# Designing a nanobody against TeaD

A nanobody that binds across strands and helices must cover hydrophobic side chains while also accommodating backbone polar groups and nearby charges. The bacterial TRAP-T-associated universal stress protein TeaD poses this problem at a site that mixes isoleucine, leucine and phenylalanine with lysine and arginine. All structures and binding effects described here are computed predictions, not measurements.

Target sequence: MRRVLVAFDGSEPSKKALEKVIKFSQKNSSIFVLYVIDEGEIKWPSRIDISLIWSGNIDELEKNMLEIHKEYANRILKQAESIAKKNKRKVKTICEIGFPPDKIVEVAERLKCDLIAVGSTSRLAFEFILGSVAQKVVLKSKIPVLVVKQS

Starting nanobody: QVQLQESGGGLVQAGGSLRLSCATSTHTVSRHTMAWFRQAPGKEREFVAVLSPIGGSTDYANSVKNRFTISRDNAKNTVYLQMNSLKPEDTAVYYCAASRFTGLYRDPEDYDNWGQGTQVTVSS

Predicted starting complex, target first:
Amino acid sequence: MRRVLVAFDGSEPSKKALEKVIKFSQKNSSIFVLYVIDEGEIKWPSRIDISLIWSGNIDELEKNMLEIHKEYANRILKQAESIAKKNKRKVKTICEIGFPPDKIVEVAERLKCDLIAVGSTSRLAFEFILGSVAQKVVLKSKIPVLVVKQS
Amino acid sequence: QVQLQESGGGLVQAGGSLRLSCATSTHTVSRHTMAWFRQAPGKEREFVAVLSPIGGSTDYANSVKNRFTISRDNAKNTVYLQMNSLKPEDTAVYYCAASRFTGLYRDPEDYDNWGQGTQVTVSS
Repeated sequence: MRRVLVAFDGSEPSKKALEKVIKFSQKNSSIFVLYVIDEGEIKWPSRIDISLIWSGNIDELEKNMLEIHKEYANRILKQAESIAKKNKRKVKTICEIGFPPDKIVEVAERLKCDLIAVGSTSRLAFEFILGSVAQKVVLKSKIPVLVVKQS
Repeated sequence: QVQLQESGGGLVQAGGSLRLSCATSTHTVSRHTMAWFRQAPGKEREFVAVLSPIGGSTDYANSVKNRFTISRDNAKNTVYLQMNSLKPEDTAVYYCAASRFTGLYRDPEDYDNWGQGTQVTVSS
């Protein structure tokens, strides 16, 4: 695989996915690491009147929430760079805002990736379950998807 | 589509200051790594300064560190290069560039979109 997109959120499954891609990629491969700020996380629910705890208007609150999420994204993507650096690999990082499964597929297509790597999670003590983002990426993508399991 | 237009170049005496602007397409500054490069006659295009769209991180070429400041105004979709204590060696065409990636890249090959350039001339 020459151009690989790794969906990365700083979780252990996503770290394992990045490490696996680094280990099996050729030296001249391009590795892209994507963090998606879920736009559902930056919108304030309309069912709660926040004027009692927030002195600004709703637009100001959403701007502040976005900046908080951008700072988190910066920390997460620096973790990915650190993992790559420890393994003597260079990665290109990307931050997007939107619905994570859609953005992961969209970015992989825009970057002309030939592989998407995602981590998986266990939801039950005795069963292995794909996370919802990984499931939707597998269903939506025309690009091959590597699901990296934890042992 | 990303569009970049530099302005603010001109002639200035050594020791003077100049501020370059790079007008960009809507949302470009808030979503892209933005950088300034320069090219003197007969030389390769060289890195000057870079600004990440996340976390506010910057980096500078050693030759301009502490004299030049890159900044942005997301509301105006504009990136700036404040150039202080200018030297004749700073004479070049200055280019604004945008990368689809968020890291602090010094290599021109990491940038997808480029402006037309603006001439800066520093007289002794």

Residues are numbered sequentially along each chain, without an antibody numbering scheme. Each round mutates the binder's best version so far, called the working design.

1. The first round combines V29T in CDR1 with T102L in CDR3. Val29 has no steady target contact. Thr102 packs against the target's Ile94 and hydrogen-bonds to target Thr93, both backbone to backbone and through its side chain. Predicted binding falls sharply, and the starting design is kept. The variant has no reliable pose. Removing the Thr102 hydroxyl may be responsible, but this pair cannot show that.

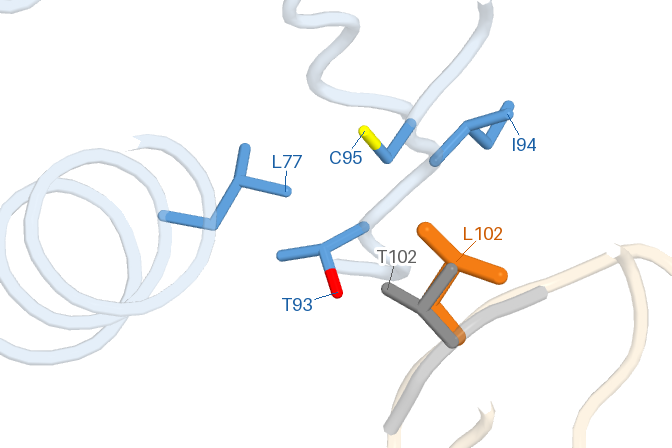
T102L near target Thr93 and Ile94, with the variant laid onto the earlier pose; the old side chain is gray, the new one orange and the target's residues blue. The close-ups each come from a single predicted structure, whose polar contacts are dashed; only those that persist from model to model count as bonds in the text.

2. Next, T102L is paired with G55E in CDR2, where Gly55 only grazes the target's Asn74. With both in place, the binder is predicted to fall far short of the working design, and they are dropped. Again no convincing pose emerges, and suspicion falls on the mutation the two rounds share.

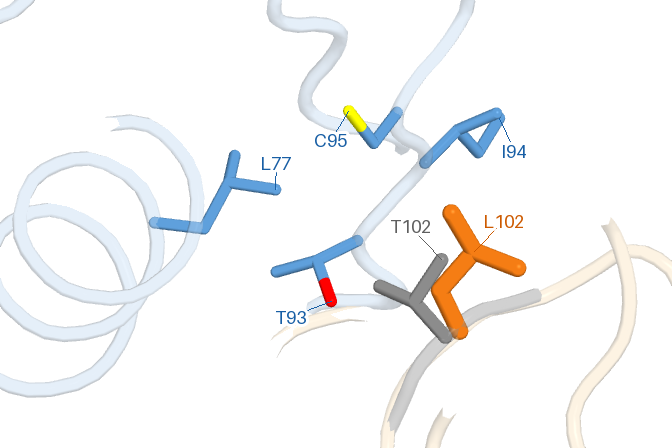
T102L beside target Leu77, Thr93, Ile94 and Cys95, with the variant laid onto the earlier pose.

3. T102L is now made alone, at the threonine that bonds to target Thr93. The variant is modelled as a much worse binder and is discarded. This mutation is therefore enough to unsettle the pose. Leucine cannot hydrogen-bond through its side chain, and the starting interface probably depends on those bonds.

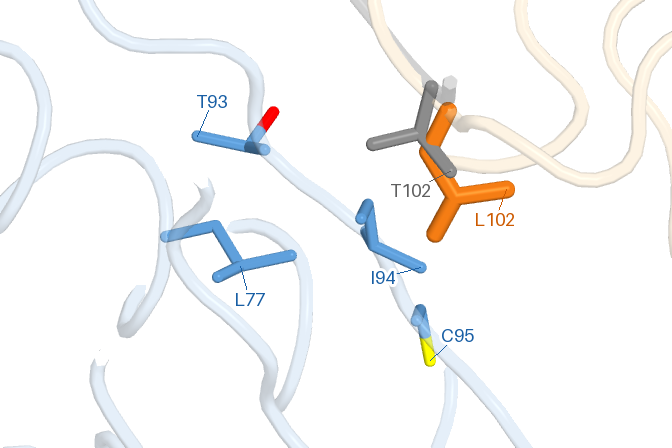
T102L with target Leu77, Thr93, Ile94 and Cys95.

4. Three CDR3 mutations come together: R100I, T102L and Y105L. Arg100 lies against the target's Leu111, Thr102 against its Thr93 and Ile94, and Tyr105 against its Lys92. Predicted binding rises, and this variant becomes the working design. Ile100 packs on target Ile94, Arg110 and Leu111. Leu102 keeps the backbone bond to Thr93 and packs on Thr93 and Ile94, while Leu105 makes no lasting contact. Elsewhere, binder Ser30 and Pro53 gain backbone hydrogen bonds to target Lys70, and binder Arg31 meets target Ile97, though binder Ile54 leaves target Cys95.

Exchanging arginine for isoleucine plausibly improves hydrophobic packing and removes a positive charge near the target's Arg110. No single mutation can take the credit, but the effect of leucine at 102 evidently depends on its neighbors.

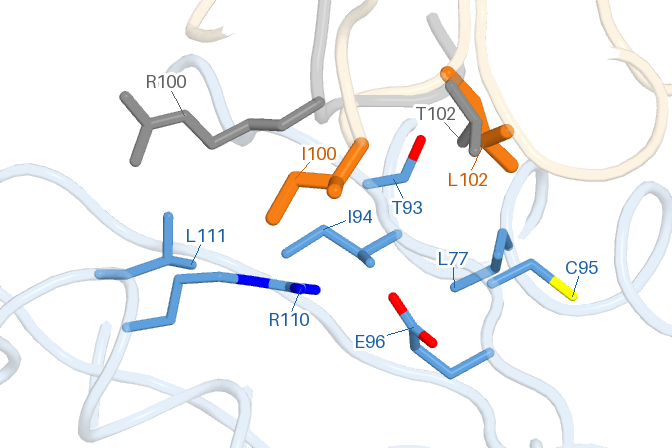
T102L and R100I with target Thr93, Ile94, Arg110 and Leu111.

5. This round tests I54V in CDR2 and F101Y in CDR3. Ile54 rests on the target's helical Lys70 and Asn74, and Phe101 sits among target Phe32, Lys92, Ile94 and Leu111. With these mutations, the binder greatly underperforms the working design in the prediction, so neither is kept. Tyr101 retains the same neighbors, and Val54 keeps its own while adding target Glu71. The contacts do not explain the loss, although a hydroxyl may be costly in such hydrophobic surroundings.

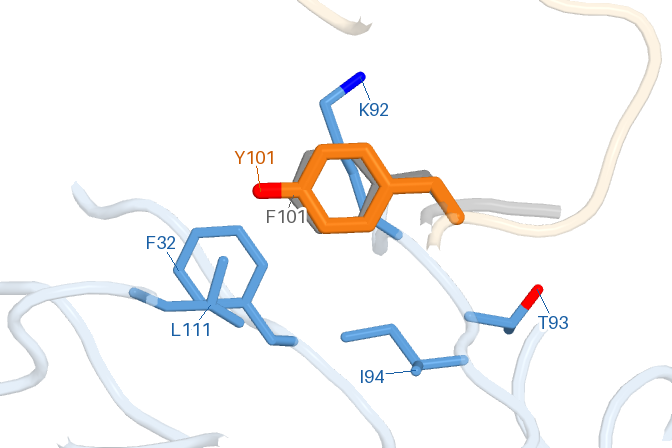
F101Y among target Phe32, Lys92, Ile94 and Leu111.

6. D110R changes the CDR3 aspartate that forms a salt bridge with the target's Lys92. The variant is computed to be a far worse binder, and Asp110 stays. No dependable pose is found. The likely reason is that charge reversal replaces an attraction to the lysine with a repulsion.

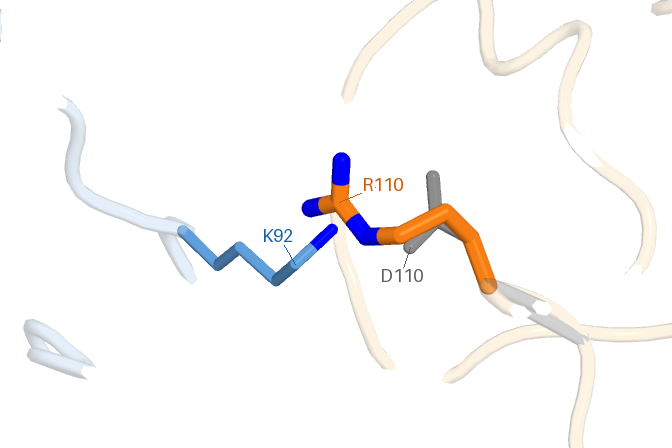
D110R and target Lys92, with the variant laid onto the earlier pose.

7. I100V shortens the side chain that packs on target Ile94, Arg110 and Leu111. Predicted binding moves downward, and isoleucine is retained. Val100 only brushes target Thr93 and Ile94. Valine is also hydrophobic and branched, but with one carbon fewer it appears unable to span the patch.

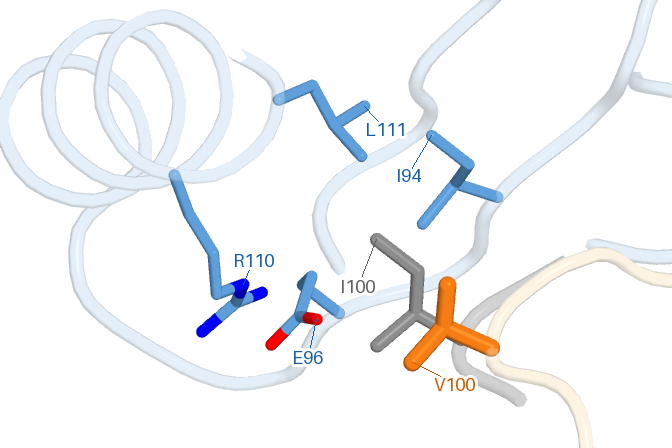
I100V with target Ile94, Glu96, Arg110 and Leu111.

8. F101G, L102R and D110L are made together in CDR3. Phe101 occupies the patch around target Phe32, Leu102 lies along target Thr93 and Ile94, and Asp110 pairs with target Lys92. So mutated, the binder is expected to perform far below the working design, which stands. The pose changes: Gly101 skims target Glu96, Lys103 and Arg110, while Arg102 makes a backbone hydrogen bond with Glu96. Leu110 packs on target Ile94, Arg110 and Leu111 and forms a backbone bond with that arginine. These contacts apparently cannot replace the aromatic ring, strand pairing and salt bridge lost together.

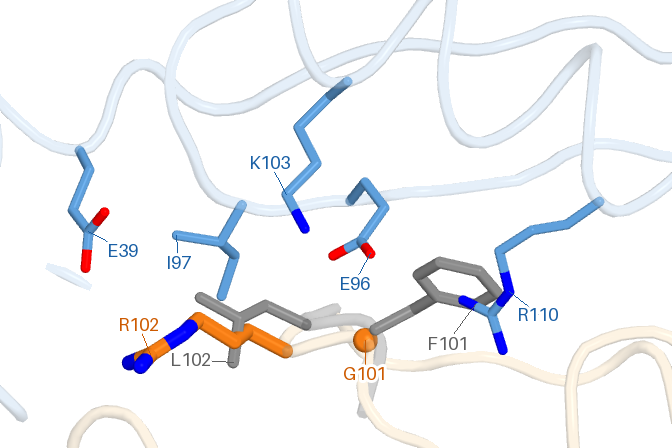
F101G and L102R near target Glu96, Lys103 and Arg110, with the old binder laid onto the new pose.

9. R31I in CDR1 accompanies I100Q and F101W. Arg31 touches target Ile97, while Ile100 and Phe101 share the surface around target Ile94 and Leu111. The variant is predicted to be a much poorer binder and is set aside. Ile31 reaches target Glu96 as well as Ile97, and Trp101 keeps the phenylalanine's partners. Gln100 stays on Ile94 and hydrogen-bonds to target Arg110 but loses Leu111. Binder Ile54 regains target Cys95, while framework Arg72 approaches the like-charged target Lys70. Added polarity at 100, bulk at 101 or that repulsion could each contribute.

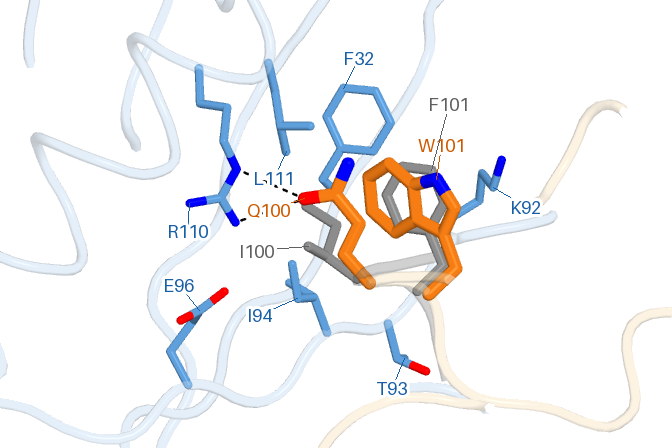
F101W and I100Q with target Phe32, Ile94, Arg110 and Leu111.

10. P53W replaces a CDR2 proline whose backbone hydrogen-bonds to the target's Lys70. Computed binding goes up, and the mutation joins the working design. Trp53 packs on target Lys70 and Cys95. Binder Ile54 also reaches Cys95, and binder Asp112 forms a salt bridge with target Arg110. The backbone bonds from binder positions 30 and 53 to Lys70 disappear. The broad indole ring probably more than repays them by covering the lysine's aliphatic stem and the cysteine, linking helix and strand.

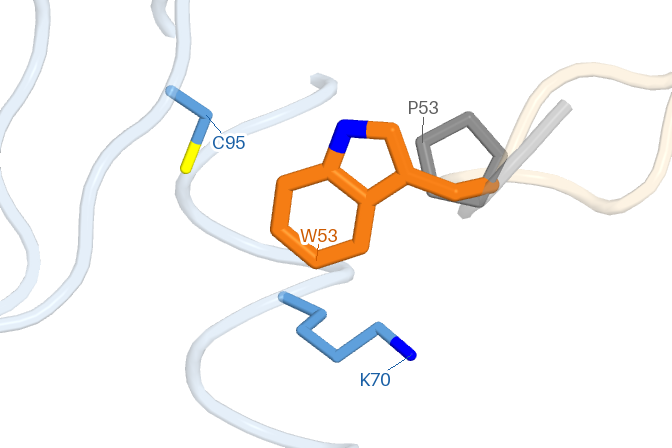
P53W with target Lys70 and Cys95.

11. I100M and F101N alter the adjacent CDR3 residues that cover target Phe32, Lys92, Ile94, Arg110 and Leu111. With this pair, the binder is predicted to trail the working design badly, and both are rejected. The model cannot place it with confidence. A small, polar asparagine seems a poor substitute for the phenyl ring, although the flexible methionine may share responsibility.

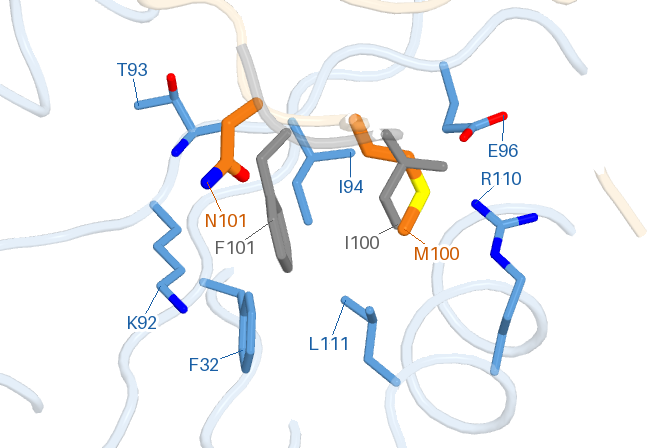
I100M and F101N with target Phe32, Ile94, Arg110 and Leu111.

12. V29F is combined with L102V. Val29 makes no persistent contact, whereas Leu102 packs on target Thr93 and Ile94 and pairs with the Thr93 backbone. The variant is modelled as a worse binder, leaving the working design unchanged. Phe29 also stays clear of the target. Val102 preserves the leucine's contacts and adds target Leu77 and another backbone bond with Thr93, while binder Ile54 picks up target Ala73. These gains do not account for the decline, which could come from either mutation.

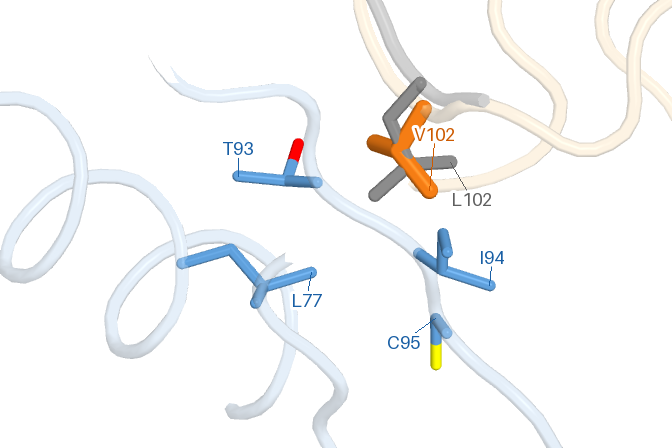
L102V with target Leu77, Thr93, Ile94 and Cys95.

13. This round makes R31H, F101D and N113K. Arg31 rests on target Ile97, Phe101 on the patch around target Phe32, and CDR3's Asn113 lightly touches target Arg110. Predicted binding drops steeply, and none is carried forward. No credible pose results. Burying aspartate among hydrophobic residues is a likely penalty, and Lys113 may also repel the target's arginine.

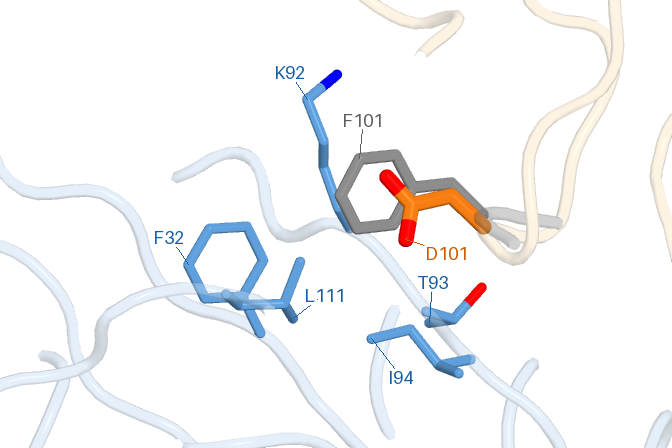
F101D near target Phe32, Lys92, Ile94 and Leu111, with the variant laid onto the earlier pose.

14. F101L and D110G change the two binder residues that engage target Lys92, one by packing and the other by charge. With them, the binder is computed to do far worse than the working design, which is retained. It adopts a different pose, with Leu101 on target Glu96 and Arg110, and Gly110 forming a backbone bond with that arginine. As in round 8, losing both ring and salt bridge seems to free CDR3 from its site.

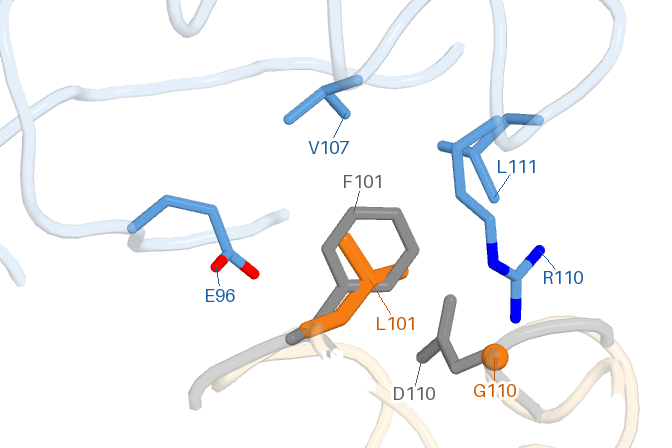
F101L and D110G near target Glu96, Arg110 and Leu111, with the old binder laid onto the new pose.

15. V29T and G55E are tried together. Neither Val29 nor Gly55 has a steady target contact in the working design. The variant is predicted to be a better binder and becomes the new working design. Thr29 remains off the interface, but Glu55 packs against target Asn74, hydrogen-bonds to it and forms a salt bridge with target Lys78. A carboxylate suits this polar, basic helix face, making Glu55 the likelier contributor, though it is not tested alone. Both mutations appeared in rounds 1 and 2, where T102L probably masked any benefit.

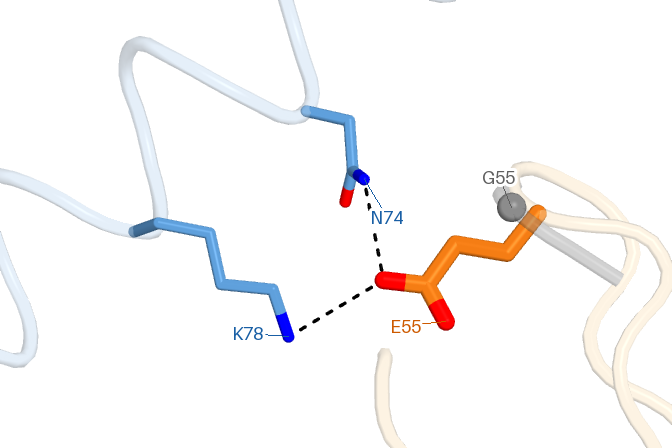
G55E with target Asn74 and Lys78.

16. I54T, F101Y and L102T each introduce a hydroxyl. Ile54 packs on target Lys70, Asn74 and Cys95, Phe101 on the patch around target Phe32, and Leu102 along target Thr93 to Cys95. Predicted binding declines sharply, so the working design stands. Tyr101 keeps its neighbors, and Thr102 restores the side-chain bonds to Thr93. Binder Thr29 reaches target Leu66, and binder His32 packs on and hydrogen-bonds to target Cys95. However, binder positions 53, 54 and 102 all lose Cys95, Arg31 loses target Ile97, and Glu55 loses its bond to Asn74. The new polar contacts may not repay the lost packing, and tyrosine at 101 is again a suspect.

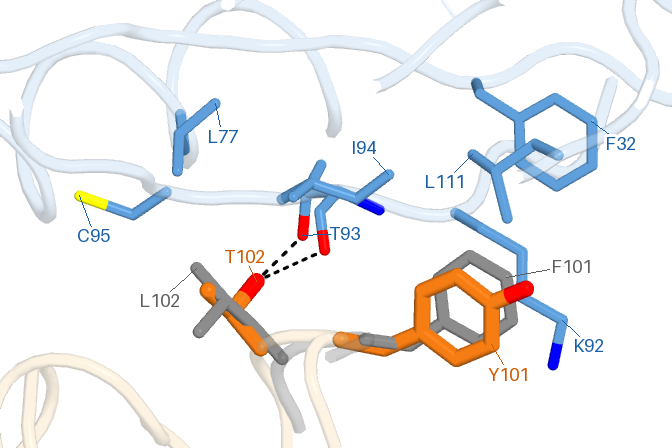
L102T and F101Y with target Phe32, Thr93, Ile94, Cys95 and Leu111.

The best design is that of round 15, carrying V29T, P53W, G55E, R100I, T102L and Y105L. It is predicted to bind far better than the start, with a confidently modelled interface.

Final nanobody: QVQLQESGGGLVQAGGSLRLSCATSTHTTSRHTMAWFRQAPGKEREFVAVLSWIEGSTDYANSVKNRFTISRDNAKNTVYLQMNSLKPEDTAVYYCAASIFLGLLRDPEDYDNWGQGTQVTVSS

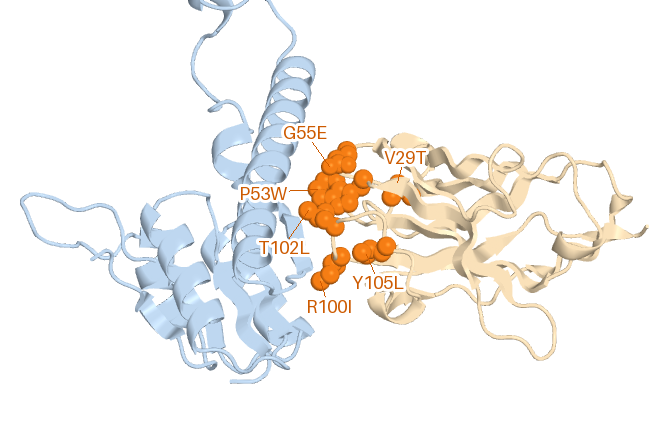
The final complex, with the target pale blue, the binder pale orange and side chains that differ from the start as orange spheres.

Against TeaD, the predictions favor a hydrophobic CDR3 core. Binder position 100 suits isoleucine, which is long enough to span target Ile94 and Leu111. Position 101 suits phenylalanine, set among target Phe32, Lys92, Ile94 and Leu111; every replacement fares much worse, though always alongside other mutations. Position 102 pairs with the backbone of target Thr93, and leucine is favored there only in the company of Ile100 and Leu105.

Around this core, the predictions favor a large aromatic at binder position 53 and isoleucine at 54 to cover target Lys70 and Cys95, with binder Arg31 resting on target Ile97. They also favor acidic side chains at binder positions 55 and 110, facing target Lys78 and Lys92. They argue against a positive charge opposite Lys92, a shorter side chain at 100 and, less certainly, polar groups in the hydrophobic core.